# Antibody Fv substitutions against an Acinetobacter polymorphic toxin type 46 domain-containing protein

Target, from an unclassified Acinetobacter: MIIVPTEIYELIPVGKGAGIVSKATGKVIAKFDDTKQAKKVLENIKVSQEARNASNFDHHKAMDFYIGKVGYSTERARSHVDGIDFNFPVNRTTLKIDEKYVQHIKDGRIGNYFAPVGTPANHLGINPAGRVPITFAPVKETEALKSKAREIVDTWTDPNKPYPAKGDGTQYFVPNKENLKQVK

Starting Fv, numbered sequentially along each chain: VH: QVQLVQSGAEVKKPGSSVKVSCKASGGSISKHGTGWVRQAPGQGLEWVGSVFPLYGLTNYARKFQGRVTITADKSSNIAYMELTSLRFEDTAVYYCARDKGDDDGGGPYPDFTEIDVWGQGTTVTVSS VL: QSALTQPPSASGSPGQSVTISCTGTYNDVGKYQPFSWYQQHAGKVPKLMIFEVSERPSGVPDRFSGSKSGNTASLTVSGLQAEDEADYYCSSWNRRLSSLVFGGGTKLTVL

The two are predicted to dock like this:
Amino acid sequence: MIIVPTEIYELIPVGKGAGIVSKATGKVIAKFDDTKQAKKVLENIKVSQEARNASNFDHHKAMDFYIGKVGYSTERARSHVDGIDFNFPVNRTTLKIDEKYVQHIKDGRIGNYFAPVGTPANHLGINPAGRVPITFAPVKETEALKSKAREIVDTWTDPNKPYPAKGDGTQYFVPNKENLKQVK
Amino acid sequence: QVQLVQSGAEVKKPGSSVKVSCKASGGSISKHGTGWVRQAPGQGLEWVGSVFPLYGLTNYARKFQGRVTITADKSSNIAYMELTSLRFEDTAVYYCARDKGDDDGGGPYPDFTEIDVWGQGTTVTVSS
Amino acid sequence: QSALTQPPSASGSPGQSVTISCTGTYNDVGKYQPFSWYQQHAGKVPKLMIFEVSERPSGVPDRFSGSKSGNTASLTVSGLQAEDEADYYCSSWNRRLSSLVFGGGTKLTVL
Repeated sequence: MIIVPTEIYELIPVGKGAGIVSKATGKVIAKFDDTKQAKKVLENIKVSQEARNASNFDHHKAMDFYIGKVGYSTERARSHVDGIDFNFPVNRTTLKIDEKYVQHIKDGRIGNYFAPVGTPANHLGINPAGRVPITFAPVKETEALKSKAREIVDTWTDPNKPYPAKGDGTQYFVPNKENLKQVK
Repeated sequence: QVQLVQSGAEVKKPGSSVKVSCKASGGSISKHGTGWVRQAPGQGLEWVGSVFPLYGLTNYARKFQGRVTITADKSSNIAYMELTSLRFEDTAVYYCARDKGDDDGGGPYPDFTEIDVWGQGTTVTVSS
Repeated sequence: QSALTQPPSASGSPGQSVTISCTGTYNDVGKYQPFSWYQQHAGKVPKLMIFEVSERPSGVPDRFSGSKSGNTASLTVSGLQAEDEADYYCSSWNRRLSSLVFGGGTKLTVL
């Protein structure tokens, strides 16, 4: 994990107005005749920095889960993380026995990704072609990584018909998928 | 370590059927898929199909659909492949193998490509 | 016809490096396509040598390495030894065919 220090900005007086200065370099990056405008721009910079830091933290949390908990190679973990929308938080969670989940199954293959019942395949970044929704329920409490699926354009199922899967659905990666059983 | 032990060699006439068994030891067949791969004399490897016993799901190569049935008995830890309407070109060594492919949902995920444990093979000879 | 193309043969002398290629097509390979490589000595069962393009199972020597560029996967055997003489098969899941596909195999001869 590489930690990059957050750039810190401050207001300074400049004539009748204000400037925004980098603490690290001492460079004035913007000047304003109106101190209120300068404060507003500085506030927006801080909000944007906080959003990037949270996204970077969630990215590291996801990588640590796939590599450390699941045991994937870095390349395989990166492939899974590339399917996550980091505008939303990533959290470890526990799936409960009384909850139901769906997986959109193709070719008899059961994967580790489950979603709340009613979630369409395209909200999970998945082309629905050839897939059947199958309902599952945990037989015991089981750990999962909760995230939001990213938008993905499927260009490999039919290169002449790219499928833009919307994403933004909630997904759960369950390392011990055998703890979920098919239900009606 | 999981080990896969297959039933013995078979000699069959054209038009008949063969059923090959694959018993796992050192682990349950329920956690992963069991695939079947054949190799005709002097030829390469060819996938026949797989069963995923946890949910009772199967996937067959198109060339075998209608002629193959792959099953698993979780209580005995044995997988089976039955091939019907045998032809001379079905003469091959049939391998069972553990299929650790497990995730094809949501993005650029790995697909079924990791067969890590192989049975010793069962020779099926189709002759008149 | 296999959707993965391998040269039918390759050769090298002891101590040399040999690279075996495995080429799919765009239609047979998705955005991320994990390739596997299997070694098969004559009369023996296949053995997994490389999975997920470049990962080695426990017990496989590090002189076996894998890589991928575009739709072509490569297996490199460095420090070639007599026991490396075998058939080598690449494999990948073909999402369009919904099938596990093997290349036609490459017979590696150690001179």

All structures and binding effects here are computational predictions, with no experimental measurement behind them.

## Heavy G101E + D102L

In CDR-H3, heavy G101 grazes target R109, and heavy D102 forms a salt bridge with target R76. Is this candidate a gain, a loss or a wash against the starting design?

Prediction: A loss. No reliable pose emerges, though removing the charge that pairs with target R76 may contribute.

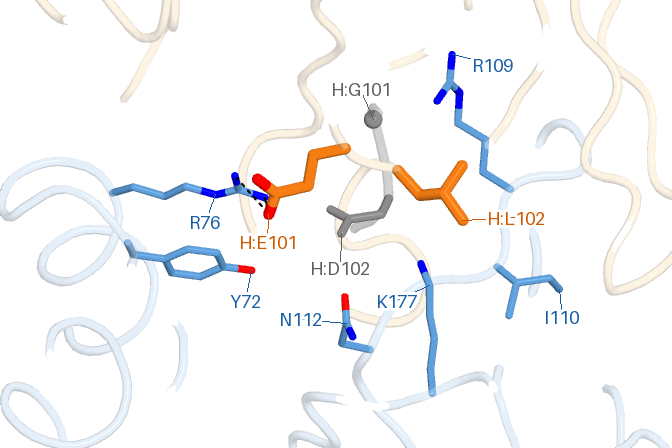
Heavy G101E + D102L near target R76 and R109, with old side chains gray, new ones orange and target residues blue. Throughout, dashed lines are the polar contacts of just the one model drawn; the text goes by what most predictions agree on, which may be fewer bonds.

## Heavy D99L + light Y32S + R96K

Heavy D99 (CDR-H3) brushes target R109, light Y32 (CDR-L1) rests against target E75 and S79, and light R96 (CDR-L3) skims target W156, T157 and P159. Do these substitutions improve predicted binding, or are they a liability?

Prediction: A serious liability. Placement becomes uncertain. Serine cannot cover the target helix as tyrosine does, which is one possible cause.

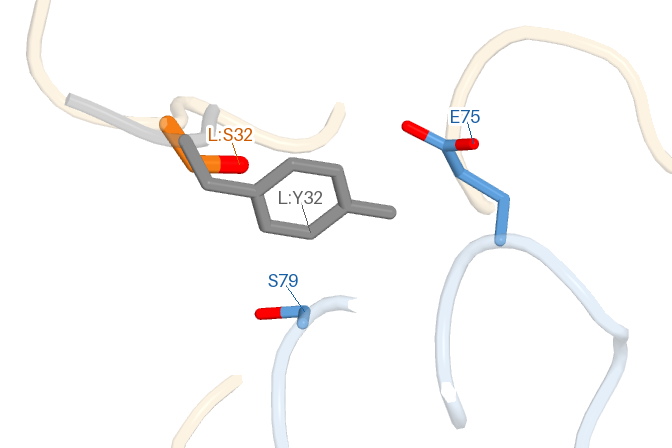
Light Y32S laid onto the earlier pose, beside target E75 and S79.

## Heavy G101Y + D102M + G105T

Within CDR-H3, heavy D102 pairs with target R76, while heavy G101 and G105 graze target R109 and I126, respectively. Are these substitutions tolerated without loss of predicted affinity?

Prediction: No, much is lost. The pose is unresolved; the loop may need its acid, its flexible glycines, or both.

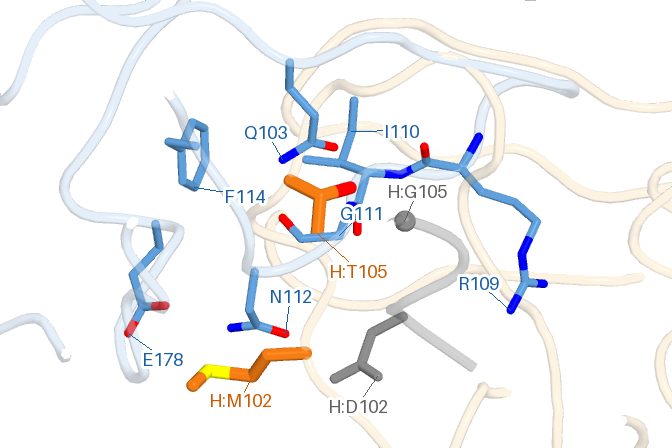
Heavy D102M + G105T laid onto the earlier pose, near target R109, I110 and N112.

## Heavy L54Y + G101E + light S98Y

Heavy L54 (CDR-H2) lies against target E178, heavy G101 brushes target R109, and light S98 (CDR-L3) hydrogen-bonds to target D107. Is this candidate an upgrade or a downgrade?

Prediction: A steep downgrade. All three side chains grow, so crowding is plausible, but there is no dependable pose to confirm it.

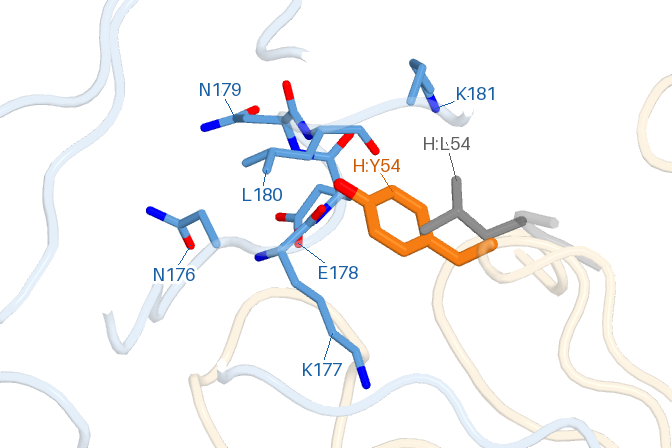
Heavy L54Y laid onto the earlier pose, near target K177, E178 and L180.

## Heavy T58A + light P34F

Heavy T58 (CDR-H2) skims target D107 and G108, and light P34 (CDR-L1) makes no lasting contact. Does this candidate at least match the running best, still the starting design?

Prediction: Yes, it surpasses it and becomes the running best. Light F34 packs against target R76, while heavy A58 only grazes target D107. Heavy D102 and D104 gain hydrogen bonds to target R109 and N112, though heavy N59 loses one to target D107. The new aromatic packing is a likely contributor, but neither substitution is tested alone.

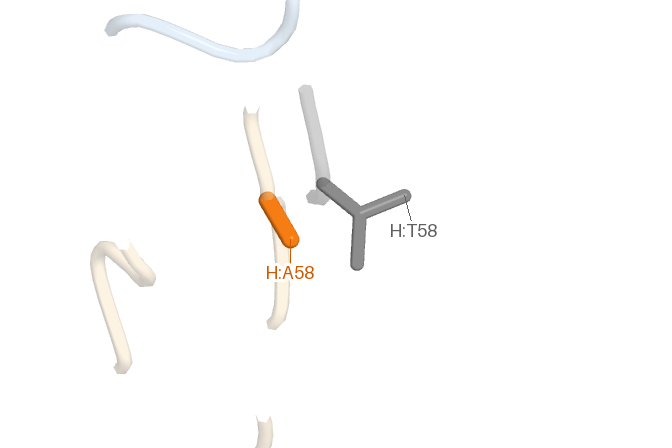
Heavy T58A, with no target residue close enough to draw.

## Heavy D104H + light Y32A

Heavy D104 (CDR-H3) contacts target H80, G111 and Y113 and hydrogen-bonds to the target N112 backbone. Light Y32 now covers target S79 and D82, hydrogen-bonding to the latter. How do these substitutions affect the bound state?

Prediction: It is destabilised. Heavy H104 still packs on target H80 and Y113 but loses the hydrogen bond, and light A32 hardly reaches target S79. Losing tyrosine's ring and hydroxyl probably outweighs a new hydrogen bond from heavy G105 to target R131.

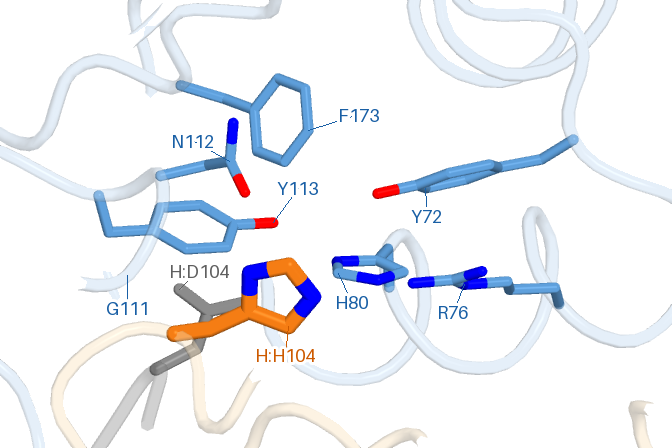
Heavy D104H near target H80, N112 and Y113.

## Heavy D102G + Y109F

Heavy D102 pairs with target R76, and its backbone bonds to target R109. Heavy Y109 (CDR-H3) contacts target H80, G83 and Y113 and hydrogen-bonds to target Q171. Gain, loss or wash?

Prediction: A large loss. No trustworthy pose remains. A carboxylate and a hydroxyl disappear together, and either could matter.

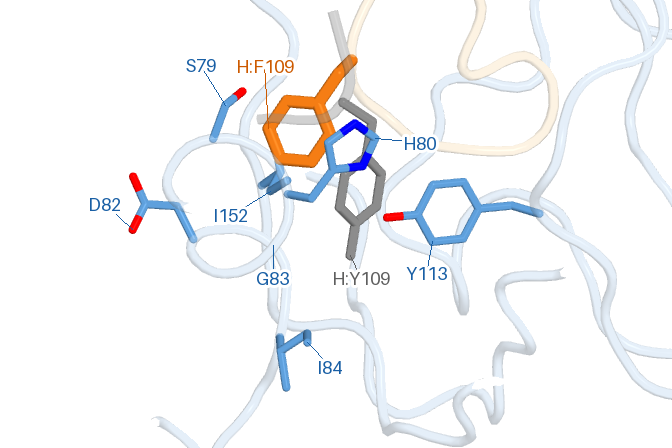
Heavy Y109F near target H80, G83 and Y113.

## Heavy F52V + D104E + G106H

Heavy F52 (CDR-H2) lies against target R109. In CDR-H3, heavy D104 contacts target H80 and G111 through Y113, and heavy G106 brushes target W156. Does this candidate help or hinder predicted binding?

Prediction: It hinders it badly. The Fv cannot be placed reliably. Valine may be a poor replacement for a ring against arginine, or the bulkier CDR-H3 may not fit.

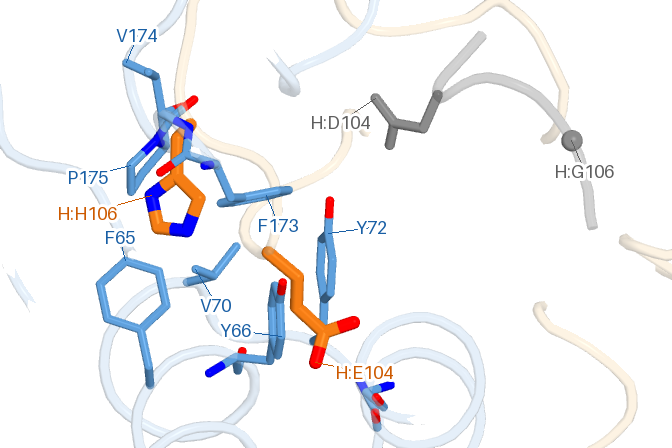
Heavy D104E + G106H laid onto the earlier pose, near target Y72, S73 and F173.

## Heavy L54N + D104G + F112Y

Heavy L54 touches target E178, and heavy D104 sits against target H80 and G111 through Y113. Heavy F112 (CDR-H3) packs against target R76, its backbone bonding to target R109. Is predicted affinity preserved?

Prediction: Yes, it even improves, giving a new running best. The pose shifts: heavy N54 and Y55 gain hydrogen bonds to the target E178 backbone, and heavy F52 reaches target I110. Heavy Y112 keeps only the packing, heavy G104 retains little contact, and heavy D102 loses its bridge to target R76. Asparagine's amide plausibly suits exposed backbone better than leucine does, though the credit cannot be divided.

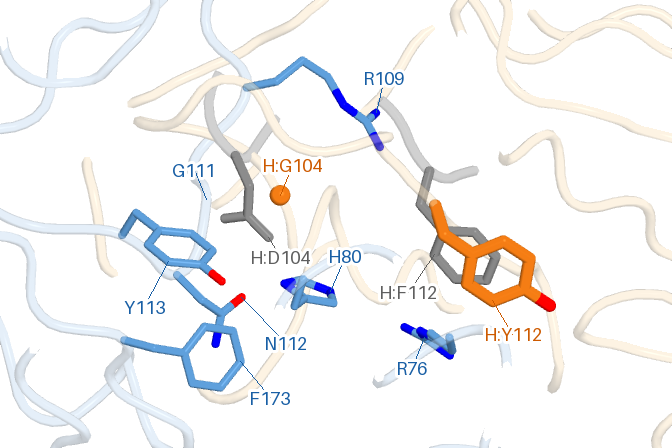
Heavy D104G + F112Y near target R76, H80 and Y113.

## Heavy G104Y + G106Y + light S98K

Heavy G104 skims target H80 and Y113, heavy G106 grazes a patch including target L124 and I126, and light S98 hydrogen-bonds to target K106 and D107. Upgrade or downgrade?

Prediction: A major downgrade, with no credible pose. Two rings may overfill the space around the loop, and lysine may be repelled by target K106.

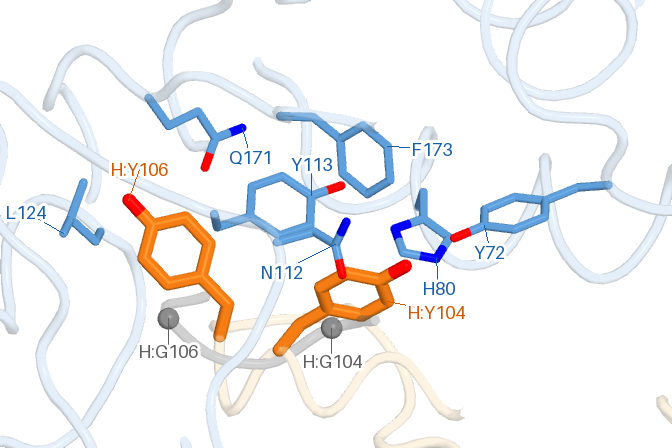
Heavy G104Y + G106Y laid onto the earlier pose, near target H80, Y113 and L124.

## Heavy G101Y + Y109F + Y112A

Heavy G101 brushes target R109, while heavy Y109 and Y112 rest on target G83 and R76, respectively. Is this candidate at least as good as the running best?

Prediction: No, it falls far short. With the pose uncertain, contacts offer no explanation, though heavy G101Y and Y109F have each appeared in another large loss.

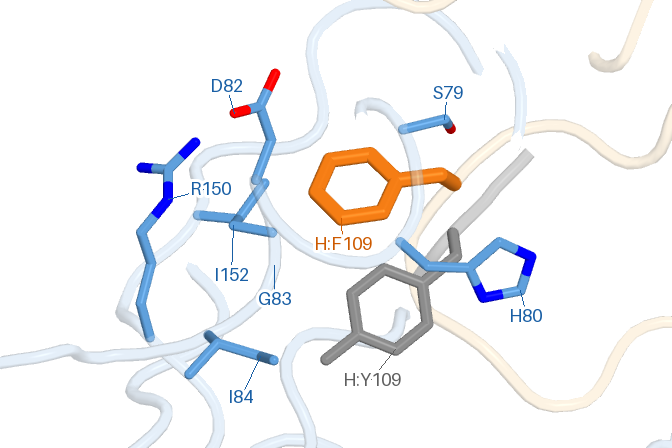
Heavy Y109F near target S79, G83 and I152.

## Heavy F52N + A58T + light Y32I

Heavy F52 covers target R109 and I110, and heavy A58 grazes target D107 and G108. Light Y32 spans target E75, R78, S79 and D82, hydrogen-bonding to the last. What happens to the bound state?

Prediction: It is strongly destabilised. Heavy N52 only skims target I110, light I32 loses steady contact, and the restored heavy T58 remains peripheral. Hydrogen bonds to the target E178 backbone also go. Removing two aromatic contact surfaces is the likeliest cause.

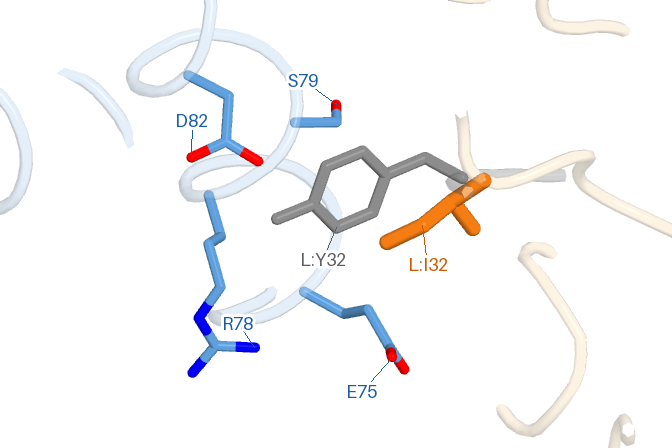
Light Y32I near target E75, R78, S79 and D82.

## Heavy N59Q + D103E + Y112E

Heavy N59 (CDR-H2) hydrogen-bonds to target D107 and R109. Heavy D103 (CDR-H3) hydrogen-bonds to target Y72 and H80 and pairs with target R76, which heavy Y112 packs against. Is this a gain, a loss or a wash?

Prediction: A large loss. Heavy Q59 keeps its hydrogen bonds and heavy E112 adds a salt bridge to target R76, but heavy E103 disengages. Its charge is unchanged, so this site probably depends on aspartate's shorter reach.

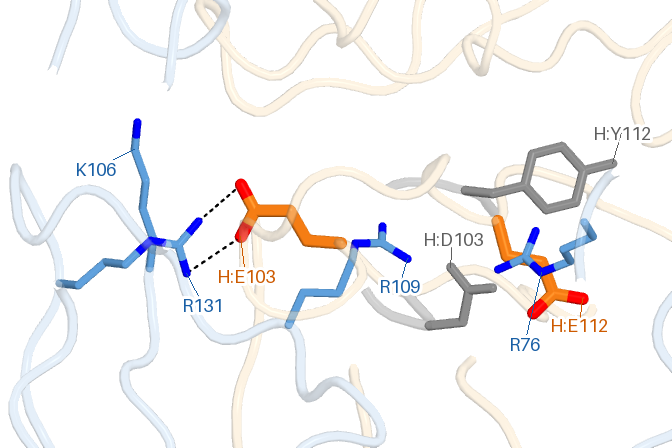
Heavy D103E + Y112E near target R76 and R109, with the old binder laid onto the new pose.

## Heavy F52D + D103N + light R96L

Heavy F52 covers target R109 and I110, heavy D103 engages target Y72, R76 and H80, and light R96 touches target P159. Is this candidate an asset or a liability for predicted binding?

Prediction: A liability. Heavy D52 trades its packing for a salt bridge to target K177, heavy N103 merely brushes target R109, G111 and N112, and light L96 keeps its contact. The new bridge apparently cannot repay the lost ring and aspartate network.

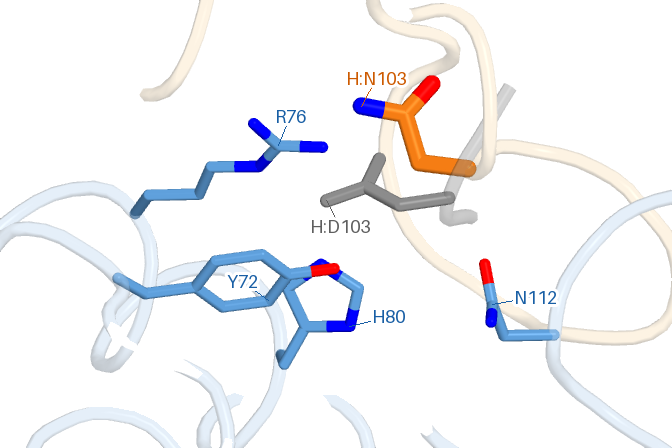
Heavy D103N near target Y72, R76 and H80.

## Heavy S30N + Y55F + P110G

Heavy S30 (CDR-H1) grazes target E178, and heavy P110 (CDR-H3) has no stable contact. Heavy Y55 (CDR-H2) touches target I110, K177 and E178, hydrogen-bonding to the backbone of the last two. Does predicted affinity survive these substitutions?

Prediction: Yes, and it rises, making this the running best. Heavy F55 packs against target I110, F136, K177 and L180, the heavy G110 backbone bonds to target S79, and heavy N30 stays marginal. Heavy N54, G101 and G105 gain hydrogen bonds to target L180, K177 and R131, respectively, while heavy D102 releases target R109. Phenylalanine may suit this largely hydrophobic patch, and glycine frees a backbone NH that proline lacks, but their effects are not separated.

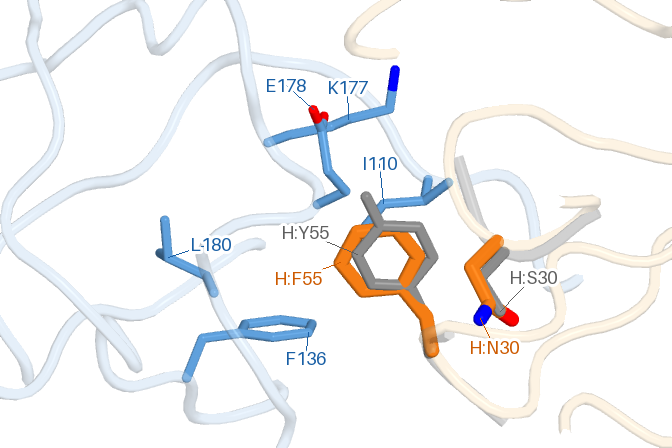
Heavy S30N + Y55F near target I110, F136, E178 and L180.

## Heavy F52N + K100E + light V29R

Heavy F52 lies on target R109 and I110, heavy K100 (CDR-H3) has no persistent contact, and light V29 (CDR-L1) skims target W156. Is this an upgrade or a downgrade?

Prediction: A severe downgrade. Light R29 packs against target W156 and heavy E100 remains unengaged, but heavy N52 only brushes target K177, and heavy N59 loses its hydrogen bonds. Every candidate replacing heavy F52 fares worse, suggesting that its ring helps anchor this target loop.

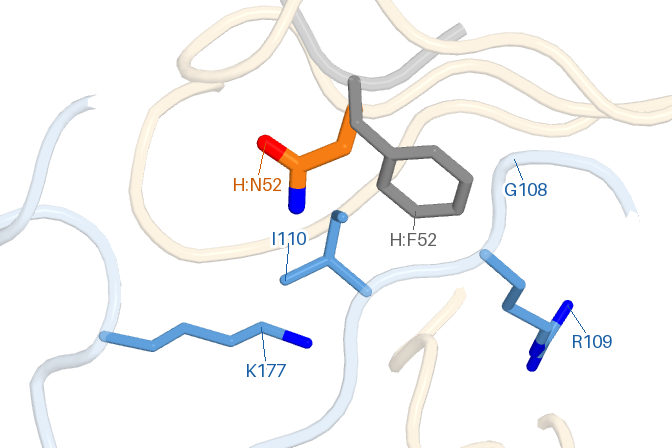
Heavy F52N near target R109, I110 and K177.

## What the predictions favor

The best design carries heavy S30N + L54N + Y55F + T58A + D104G + P110G + F112Y and light P34F. It is predicted to bind far better than the start, with a confidently modelled interface.

Final Fv: VH: QVQLVQSGAEVKKPGSSVKVSCKASGGSINKHGTGWVRQAPGQGLEWVGSVFPNFGLANYARKFQGRVTITADKSSNIAYMELTSLRFEDTAVYYCARDKGDDGGGGPYGDYTEIDVWGQGTTVTVSS VL: QSALTQPPSASGSPGQSVTISCTGTYNDVGKYQFFSWYQQHAGKVPKLMIFEVSERPSGVPDRFSGSKSGNTASLTVSGLQAEDEADYYCSSWNRRLSSLVFGGGTKLTVL

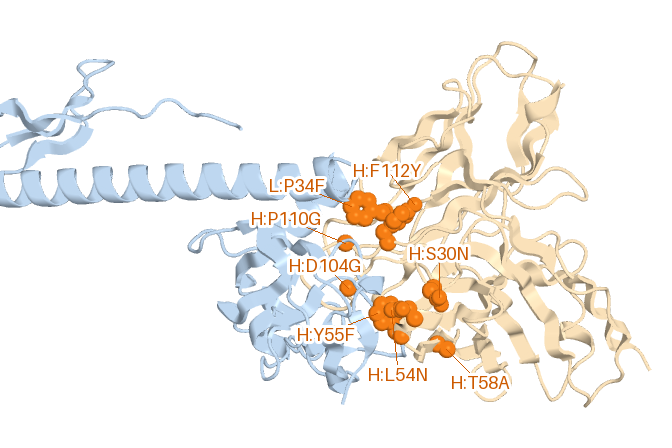
The final complex, with the target pale blue, the binder pale orange and substituted side chains as orange spheres.

Along the target helix from E75 to G83, the predictions favor aromatics at light 32 and 34 and heavy 109 and 112, with light E52 pairing with target R76 and light K31 with target D82.

Around target R109, they favor the rings of heavy F52 and light W93, an acid at heavy 99, and hydrogen bonds from heavy N59 and light S98 to nearby target D107. Heavy F55 supplies hydrophobic packing against target I110, F136 and L180, while heavy N54 offers an amide to the neighbouring target backbone.

In CDR-H3, they favor glycine at heavy 101, 104 to 106 and 110, and retaining heavy D102 and D103. Avoid enlarging those glycines, stripping rings from heavy 52 or light 32, or trading established contacts for a lone salt bridge. Since every candidate combines substitutions, these preferences remain inferences.